# A nanobody against a Pseudovibrio DUF968 protein

The starting design is a 118-residue nanobody, modelled against a mostly helical patch on a DUF968 domain-containing protein from Pseudovibrio. The target sequence may cover just one domain.

Target: MTFHQTDYSACMEAPRKDKKYLKWLHELPCVVTGREGEGVQAAHLRSGNLDYGKPQSGGQQKPDDYWCLPLWHEEHSKQHDMNEDAYWESQGIDPHALCCALRMVHPNTDRARVVIRRAREGRRK

Starting nanobody: EVQLQASGGGLVQPGGSLRLSCAASGITSSDVFTSWYRQAPGKQREVVATIVDVDEIRYQDSVEGRFTISRDMAKNTVYLQMNSLKPEDTAVYFCNALELGPRLTGYWGQGTQVTVSS

Numbering runs sequentially along each chain rather than following an antibody scheme. All structures and binding outcomes here are computed, not measured.

The nanobody's Phe33, Thr50, Val52 and Leu98 gather around the target's Met104, with Arg58 hydrogen-bonding to the backbone nearby. CDR3 reaches toward target Arg118, while framework Arg45 and Trp108 rest by target Asp51 and Tyr52. Nanobody Asp31, Asp53 and Arg103 form salt bridges to target Arg118, Arg111 and Glu89, respectively.

Each candidate edits the parent, the best nanobody so far, and is compared with it.

## L100G

Once L100G is made, the nanobody is predicted to grip far more loosely than the parent. Leu100 in CDR3 lies against target Val115 and Arg118 and hydrogen-bonds to the latter through its backbone. Glycine keeps no stable contact, and the pose moves. Removing the side chain probably both uncovers a greasy surface and loosens the loop.

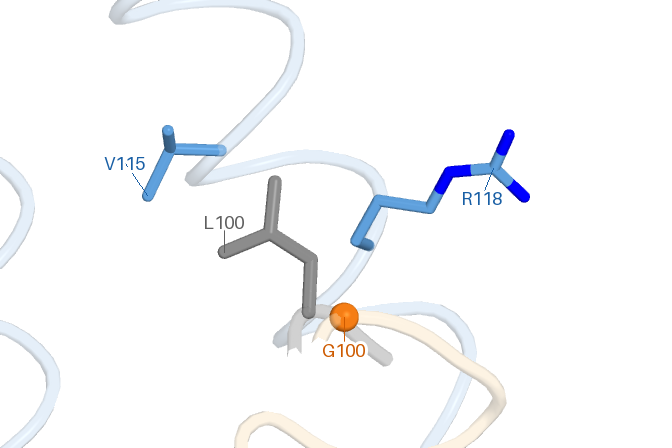
L100G by target Val115 and Arg118, with the old side chain gray, the new one orange and target residues blue. Dashes in these pictures mark polar contacts in a single prediction; the text follows the consensus of the predictions, so the two can differ.

## F33W and R103N

F33W with R103N: a worse predicted binder. In CDR1, tryptophan covers the same target residues as phenylalanine: Ala101, Met104, Val105 and Val115. In CDR3, asparagine gives up the salt bridge to target Glu89 and only brushes Gly122. Nanobody Glu56 gains a bridge to target Arg111. Either edit could be responsible.

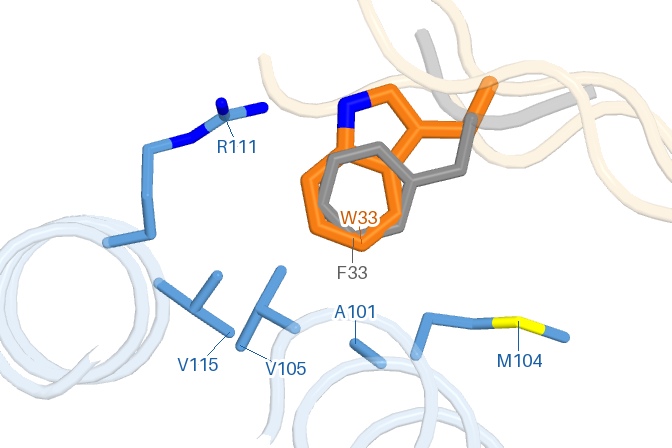
F33W among target Ala101, Met104, Val105, Arg111 and Val115.

## N96S

The computed effect of N96S on binding is strongly detrimental. Asn96, at the base of CDR3, only grazes target Tyr52, and serine loses even that. Nanobody Val52 leaves target Met104, while Glu56 pairs with target Arg111. These contacts hardly explain so large a drop; perhaps asparagine supports the loop's shape.

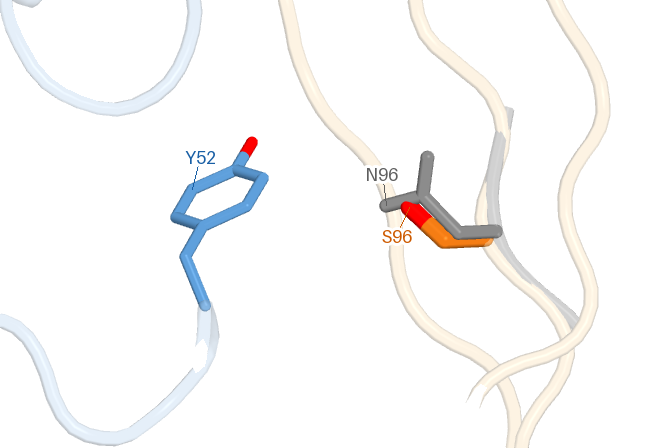
N96S near target Tyr52.

## F33I

With F33I, the modelled grip is looser than the parent's. Isoleucine just reaches target Ala101 and Met104 and misses Val105 and Val115, and nanobody Val52 also slips off Met104. A short, branched side chain apparently cannot span the surface that a flat ring covers.

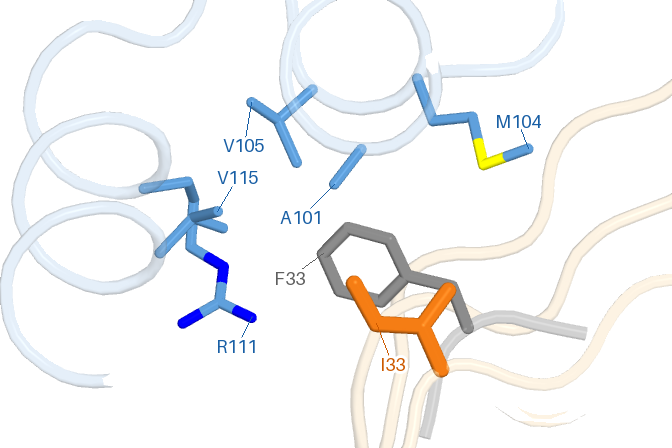
F33I with target Ala101, Met104, Val105, Arg111 and Val115.

## S35G and R58Y

S35G plus R58Y: a much worse binder in the prediction. CDR1 position 35 skims target Met104 either way. In CDR2, Arg58 lies on Met104 and hydrogen-bonds to the backbone of target Met104, Val105 and His106, whereas tyrosine holds nothing steadily. The pose changes, with nanobody Glu56 engaging target Asn108 and Arg111. Arginine suits the exposed carbonyls at a helix end, so its loss is a plausible cause, though not isolated here.

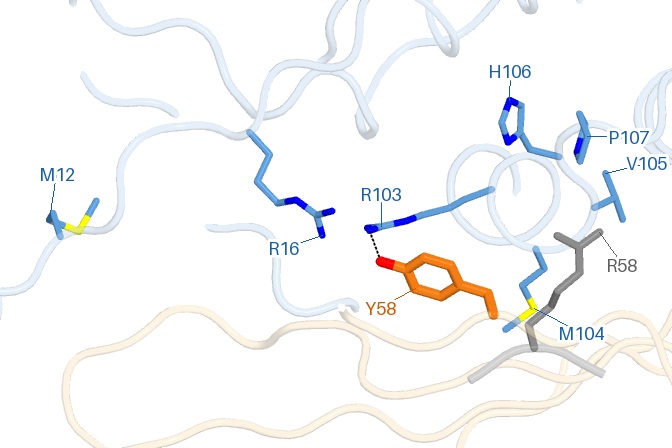
R58Y beside target residues Arg103 through Pro107.

## R103G

The predicted effect of R103G is favorable. The nanobody gives up its salt bridge to target Glu89, leaving a glycine that lightly touches target Ala119. Exposed salt bridges often contribute little, and glycine may let CDR3 settle more comfortably against the helix. This candidate becomes the parent.

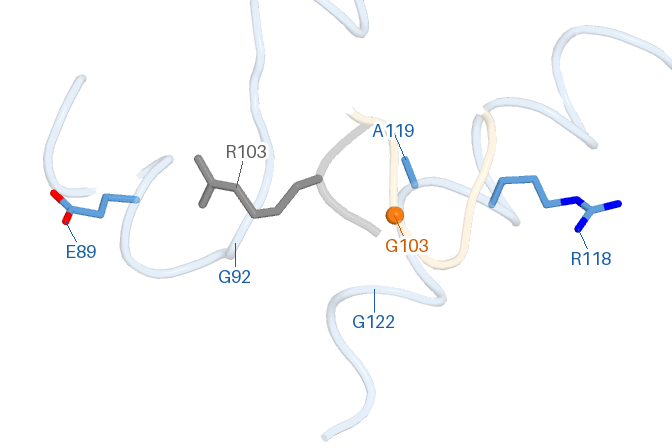
R103G with target Glu89, Arg118, Ala119 and Gly122.

## P102N and G106L

After P102N and G106L, both in CDR3, the nanobody is expected to hold less tightly. Pro102 rests on target Glu121 and Gly122, which asparagine only grazes. Leucine extends glycine's faint touch on target Tyr52 into packing with Tyr52, Ala97 and Cys100.

The pose shifts, bringing framework residues 42–44 against target Met12 and Glu13. Meanwhile nanobody Phe33 loses target Ala101 and Val115, and Arg45 stops packing against target Asp51. The new contacts seem to come at the expense of established ones.

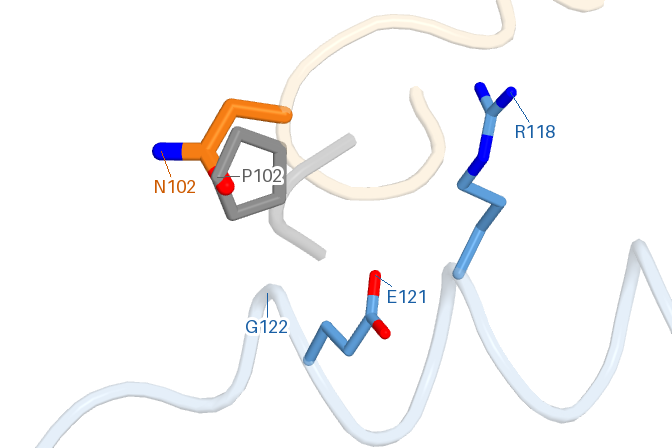
P102N near target Arg118, Glu121 and Gly122.

## F33L and S35Y

F33L with S35Y: a far worse predicted binder. No reliable pose emerges, so the new contacts are unknown. Leucine removes the ring from the hydrophobic patch, while tyrosine adds bulk where serine just meets target Met104. Lost packing, crowding or both could be involved.

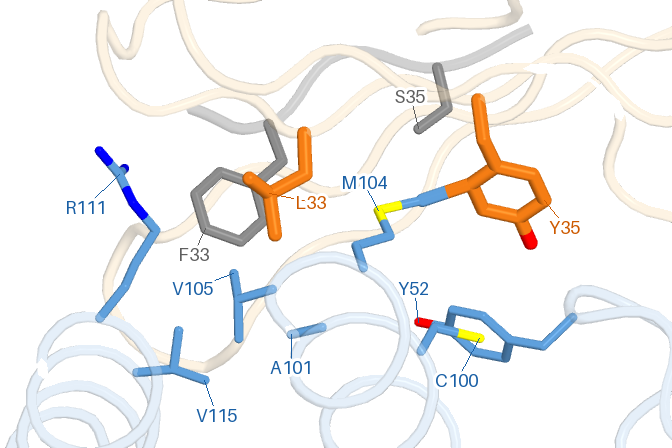
F33L and S35Y with target residues including Tyr52, Ala101, Met104 and Val115.

## L98D and G101D

The modelled effect of L98D and G101D is severely detrimental, and the nanobody cannot be placed with confidence. In the parent's CDR3, Leu98 nestles among target Tyr52, Ala101 and Met104, and Gly101 skims target Arg118. Burying a carboxylate in place of that leucine would be costly, though losing the glycine may also matter.

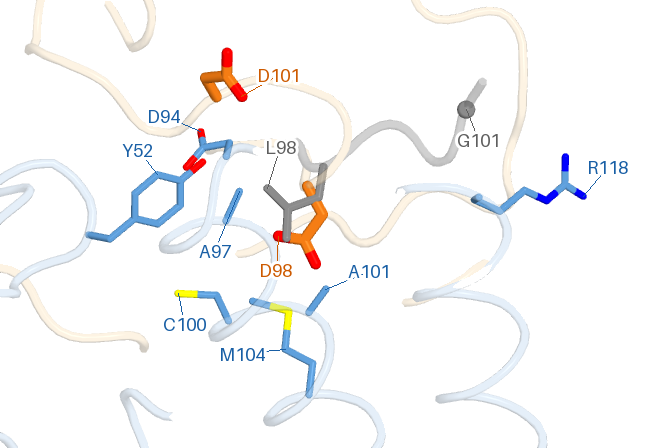
L98D and G101D laid onto the parent's pose, near target Tyr52, Ala101, Met104 and Arg118.

## G103E

Once G103E is made, the predicted grip is much weaker. Glutamate lies against target Gly122, where glycine had brushed Ala119. Nanobody Pro102 trades packing on target Glu121 for a backbone hydrogen bond with Gly122, and Val52 loses its backbone bond to target Arg111. Since glycine also outperforms arginine, the issue is probably room or backbone shape more than charge.

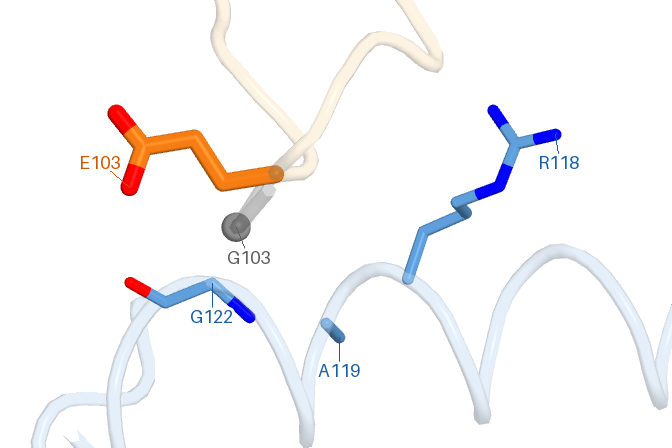
G103E beside target Arg118, Ala119 and Gly122.

## S35P and L104M

S35P with L104M: essentially no change in predicted binding. Proline presses more fully on target Met104, and the CDR3 methionine adds target Ala101 to leucine's contacts with Ala97 and Leu98. Nanobody Tyr37 and Leu98 pick up target Tyr52 and Ala97, respectively, while Val52 swaps its hydrogen bond to target Arg111 for packing. The extra packing brings no net gain, so the parent stays.

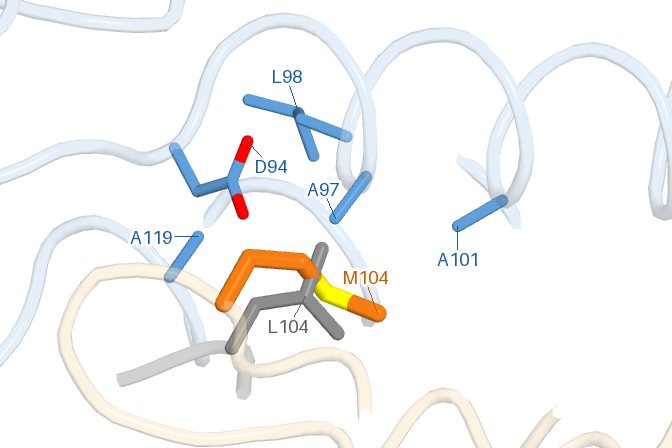
L104M near target Ala97, Leu98, Ala101 and Ala119.

## R58H

The computed effect of R58H is about neutral. In this parent, Arg58 bonds to the backbone of target Met104 and His106; histidine keeps only the Met104 bond. Nanobody Tyr37, Val52 and Glu56 gain packing on target Tyr52, Val105 and Arg111, respectively, though Val52 loses its bond to Arg111. A shorter donor seems sufficient if it still reaches the backbone, as tyrosine did not. The edit is not kept.

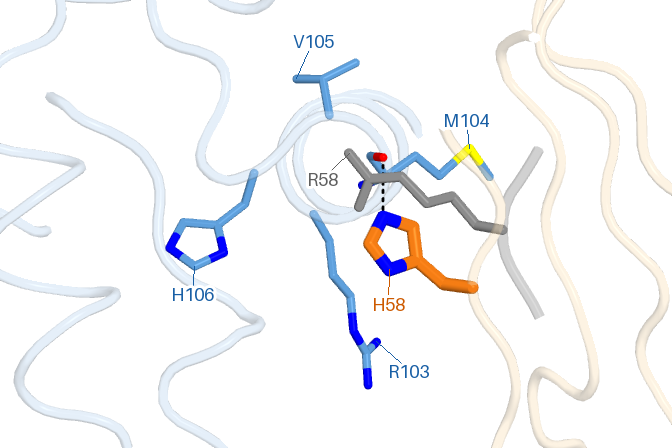
R58H by target Arg103, Met104, Val105 and His106.

## E56D and L104I

With E56D and L104I, the nanobody is predicted to grip more tightly than the parent. CDR2 position 56 remains marginal to target Met104. Isoleucine keeps target Ala97 but exchanges Leu98 for Arg118 and Ala119. Framework Tyr37 meets target Tyr52, and nanobody Val52 loses its bond to target Arg111. The branched side chain may fit better between the helices, but neither edit is tested alone. Both pass into the new parent.

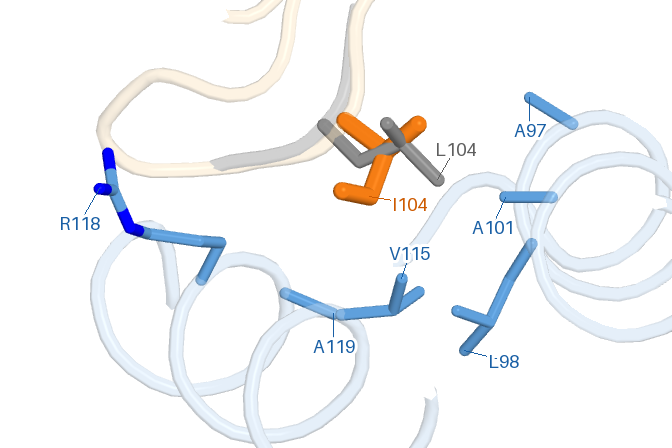
L104I among target Ala97, Leu98, Arg118 and Ala119.

## L100F

L100F: a much worse binder in the model. Leu100's main contact is now its backbone hydrogen bond to target Arg118, which phenylalanine replaces with packing on Ala101, Val115 and Arg118. Nanobody Gln44 gains target Gly53, but Tyr37, Leu98 and Ile104 lose target Tyr52, Cys100 and Arg118, respectively. With glycine also faring poorly, this position appears to need a side chain of intermediate size.

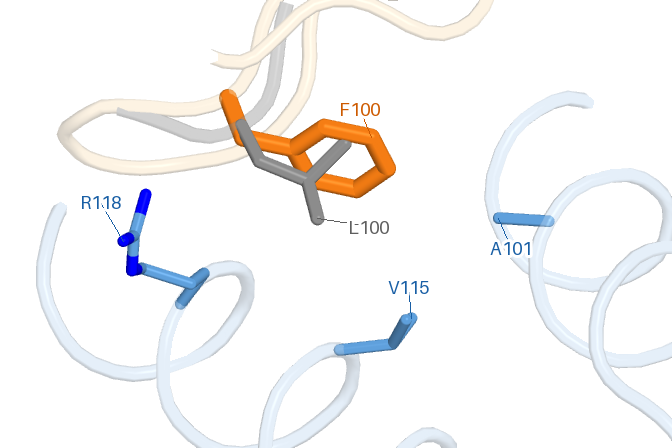
L100F against target Ala101, Val115 and Arg118.

## D53S and G103H

The predicted effect of D53S and G103H is strongly detrimental. In CDR2, aspartate and serine alike only graze target Arg111 here. In CDR3, Gly103 makes a backbone-to-backbone hydrogen bond with target Arg118, which histidine abandons to lie on Gly122. Nanobody Pro102 bonds to Gly122 and Gln44 meets target Gly53, while Tyr37 and Ile104 lose target Tyr52 and Arg118. The resemblance to G103E points toward histidine, without excluding D53S.

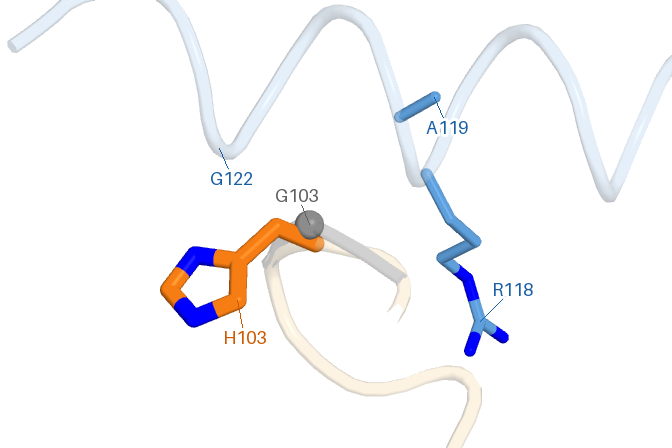
G103H next to target Arg118, Ala119 and Gly122.

## V52I and G106W

Once V52I and G106W are made, the expected grip is looser. The CDR2 isoleucine reaches beyond target Met104 to Val105 and Arg111. Tryptophan spreads across target Tyr8, Tyr52, Ala97, Cys100, Ala101 and Met104, and hydrogen-bonds to Ala97's backbone.

The pose moves, and despite further gains at nanobody Asp56, Arg58 and Ile104, Phe33 loses target Ala101 and Val115, and Tyr37 loses Tyr52. The leucine-containing candidate displaced Phe33 similarly, suggesting that bulk at 106 acts as a wedge, though both carry a second edit.

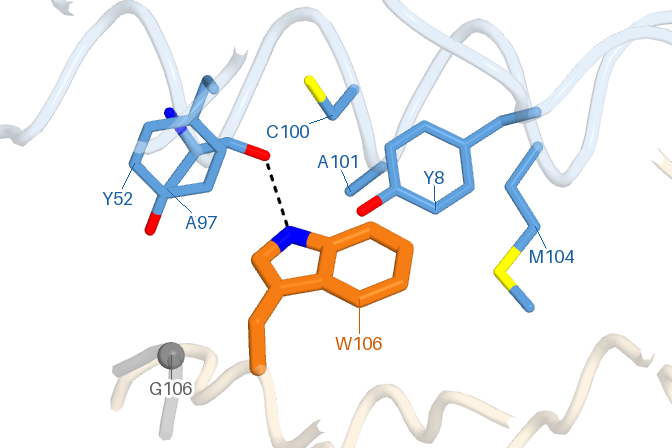
G106W among target Tyr8, Tyr52, Ala97, Cys100, Ala101 and Met104.

## What this target wants from a binder

The best design carries E56D, R103G and L104I. It is predicted to bind far better than the start, with a confidently modelled interface.

Final nanobody: EVQLQASGGGLVQPGGSLRLSCAASGITSSDVFTSWYRQAPGKQREVVATIVDVDDIRYQDSVEGRFTISRDMAKNTVYLQMNSLKPEDTAVYFCNALELGPGITGYWGQGTQVTVSS

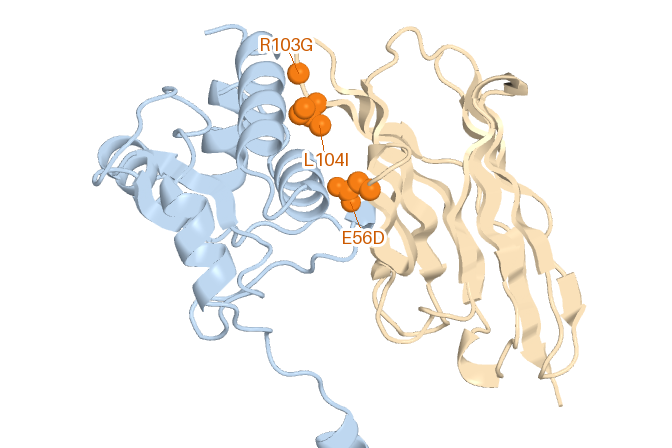
The final complex, with the target pale blue, the nanobody pale orange and side chains differing from the start as orange spheres.

The predictions favor a hydrophobic center around target Ala101 and Met104, covered by the nanobody's Phe33 ring and Leu98, with Thr50 and Val52 alongside. Nanobody position 58 suits a donor that reaches the target backbone, either arginine or histidine. Framework Tyr37, Arg45 and Trp108 hold the flank at target Asp51 and Tyr52.

In CDR3, they favor Leu100 and Gly103 making backbone hydrogen bonds with target Arg118, Pro102 against target Glu121, and an aliphatic side chain at 104, isoleucine in the best design. Asn96 is worth keeping despite its slight contact.

They disfavor a side chain at nanobody position 103, glycine or phenylalanine at 100, and isoleucine at 33. Less certainly, because the edits came in pairs, they disfavor charge at 98 and bulk at 35 or 106. Added contacts tend not to help when they displace existing ones, and the best predicted interface does without the starting salt bridges.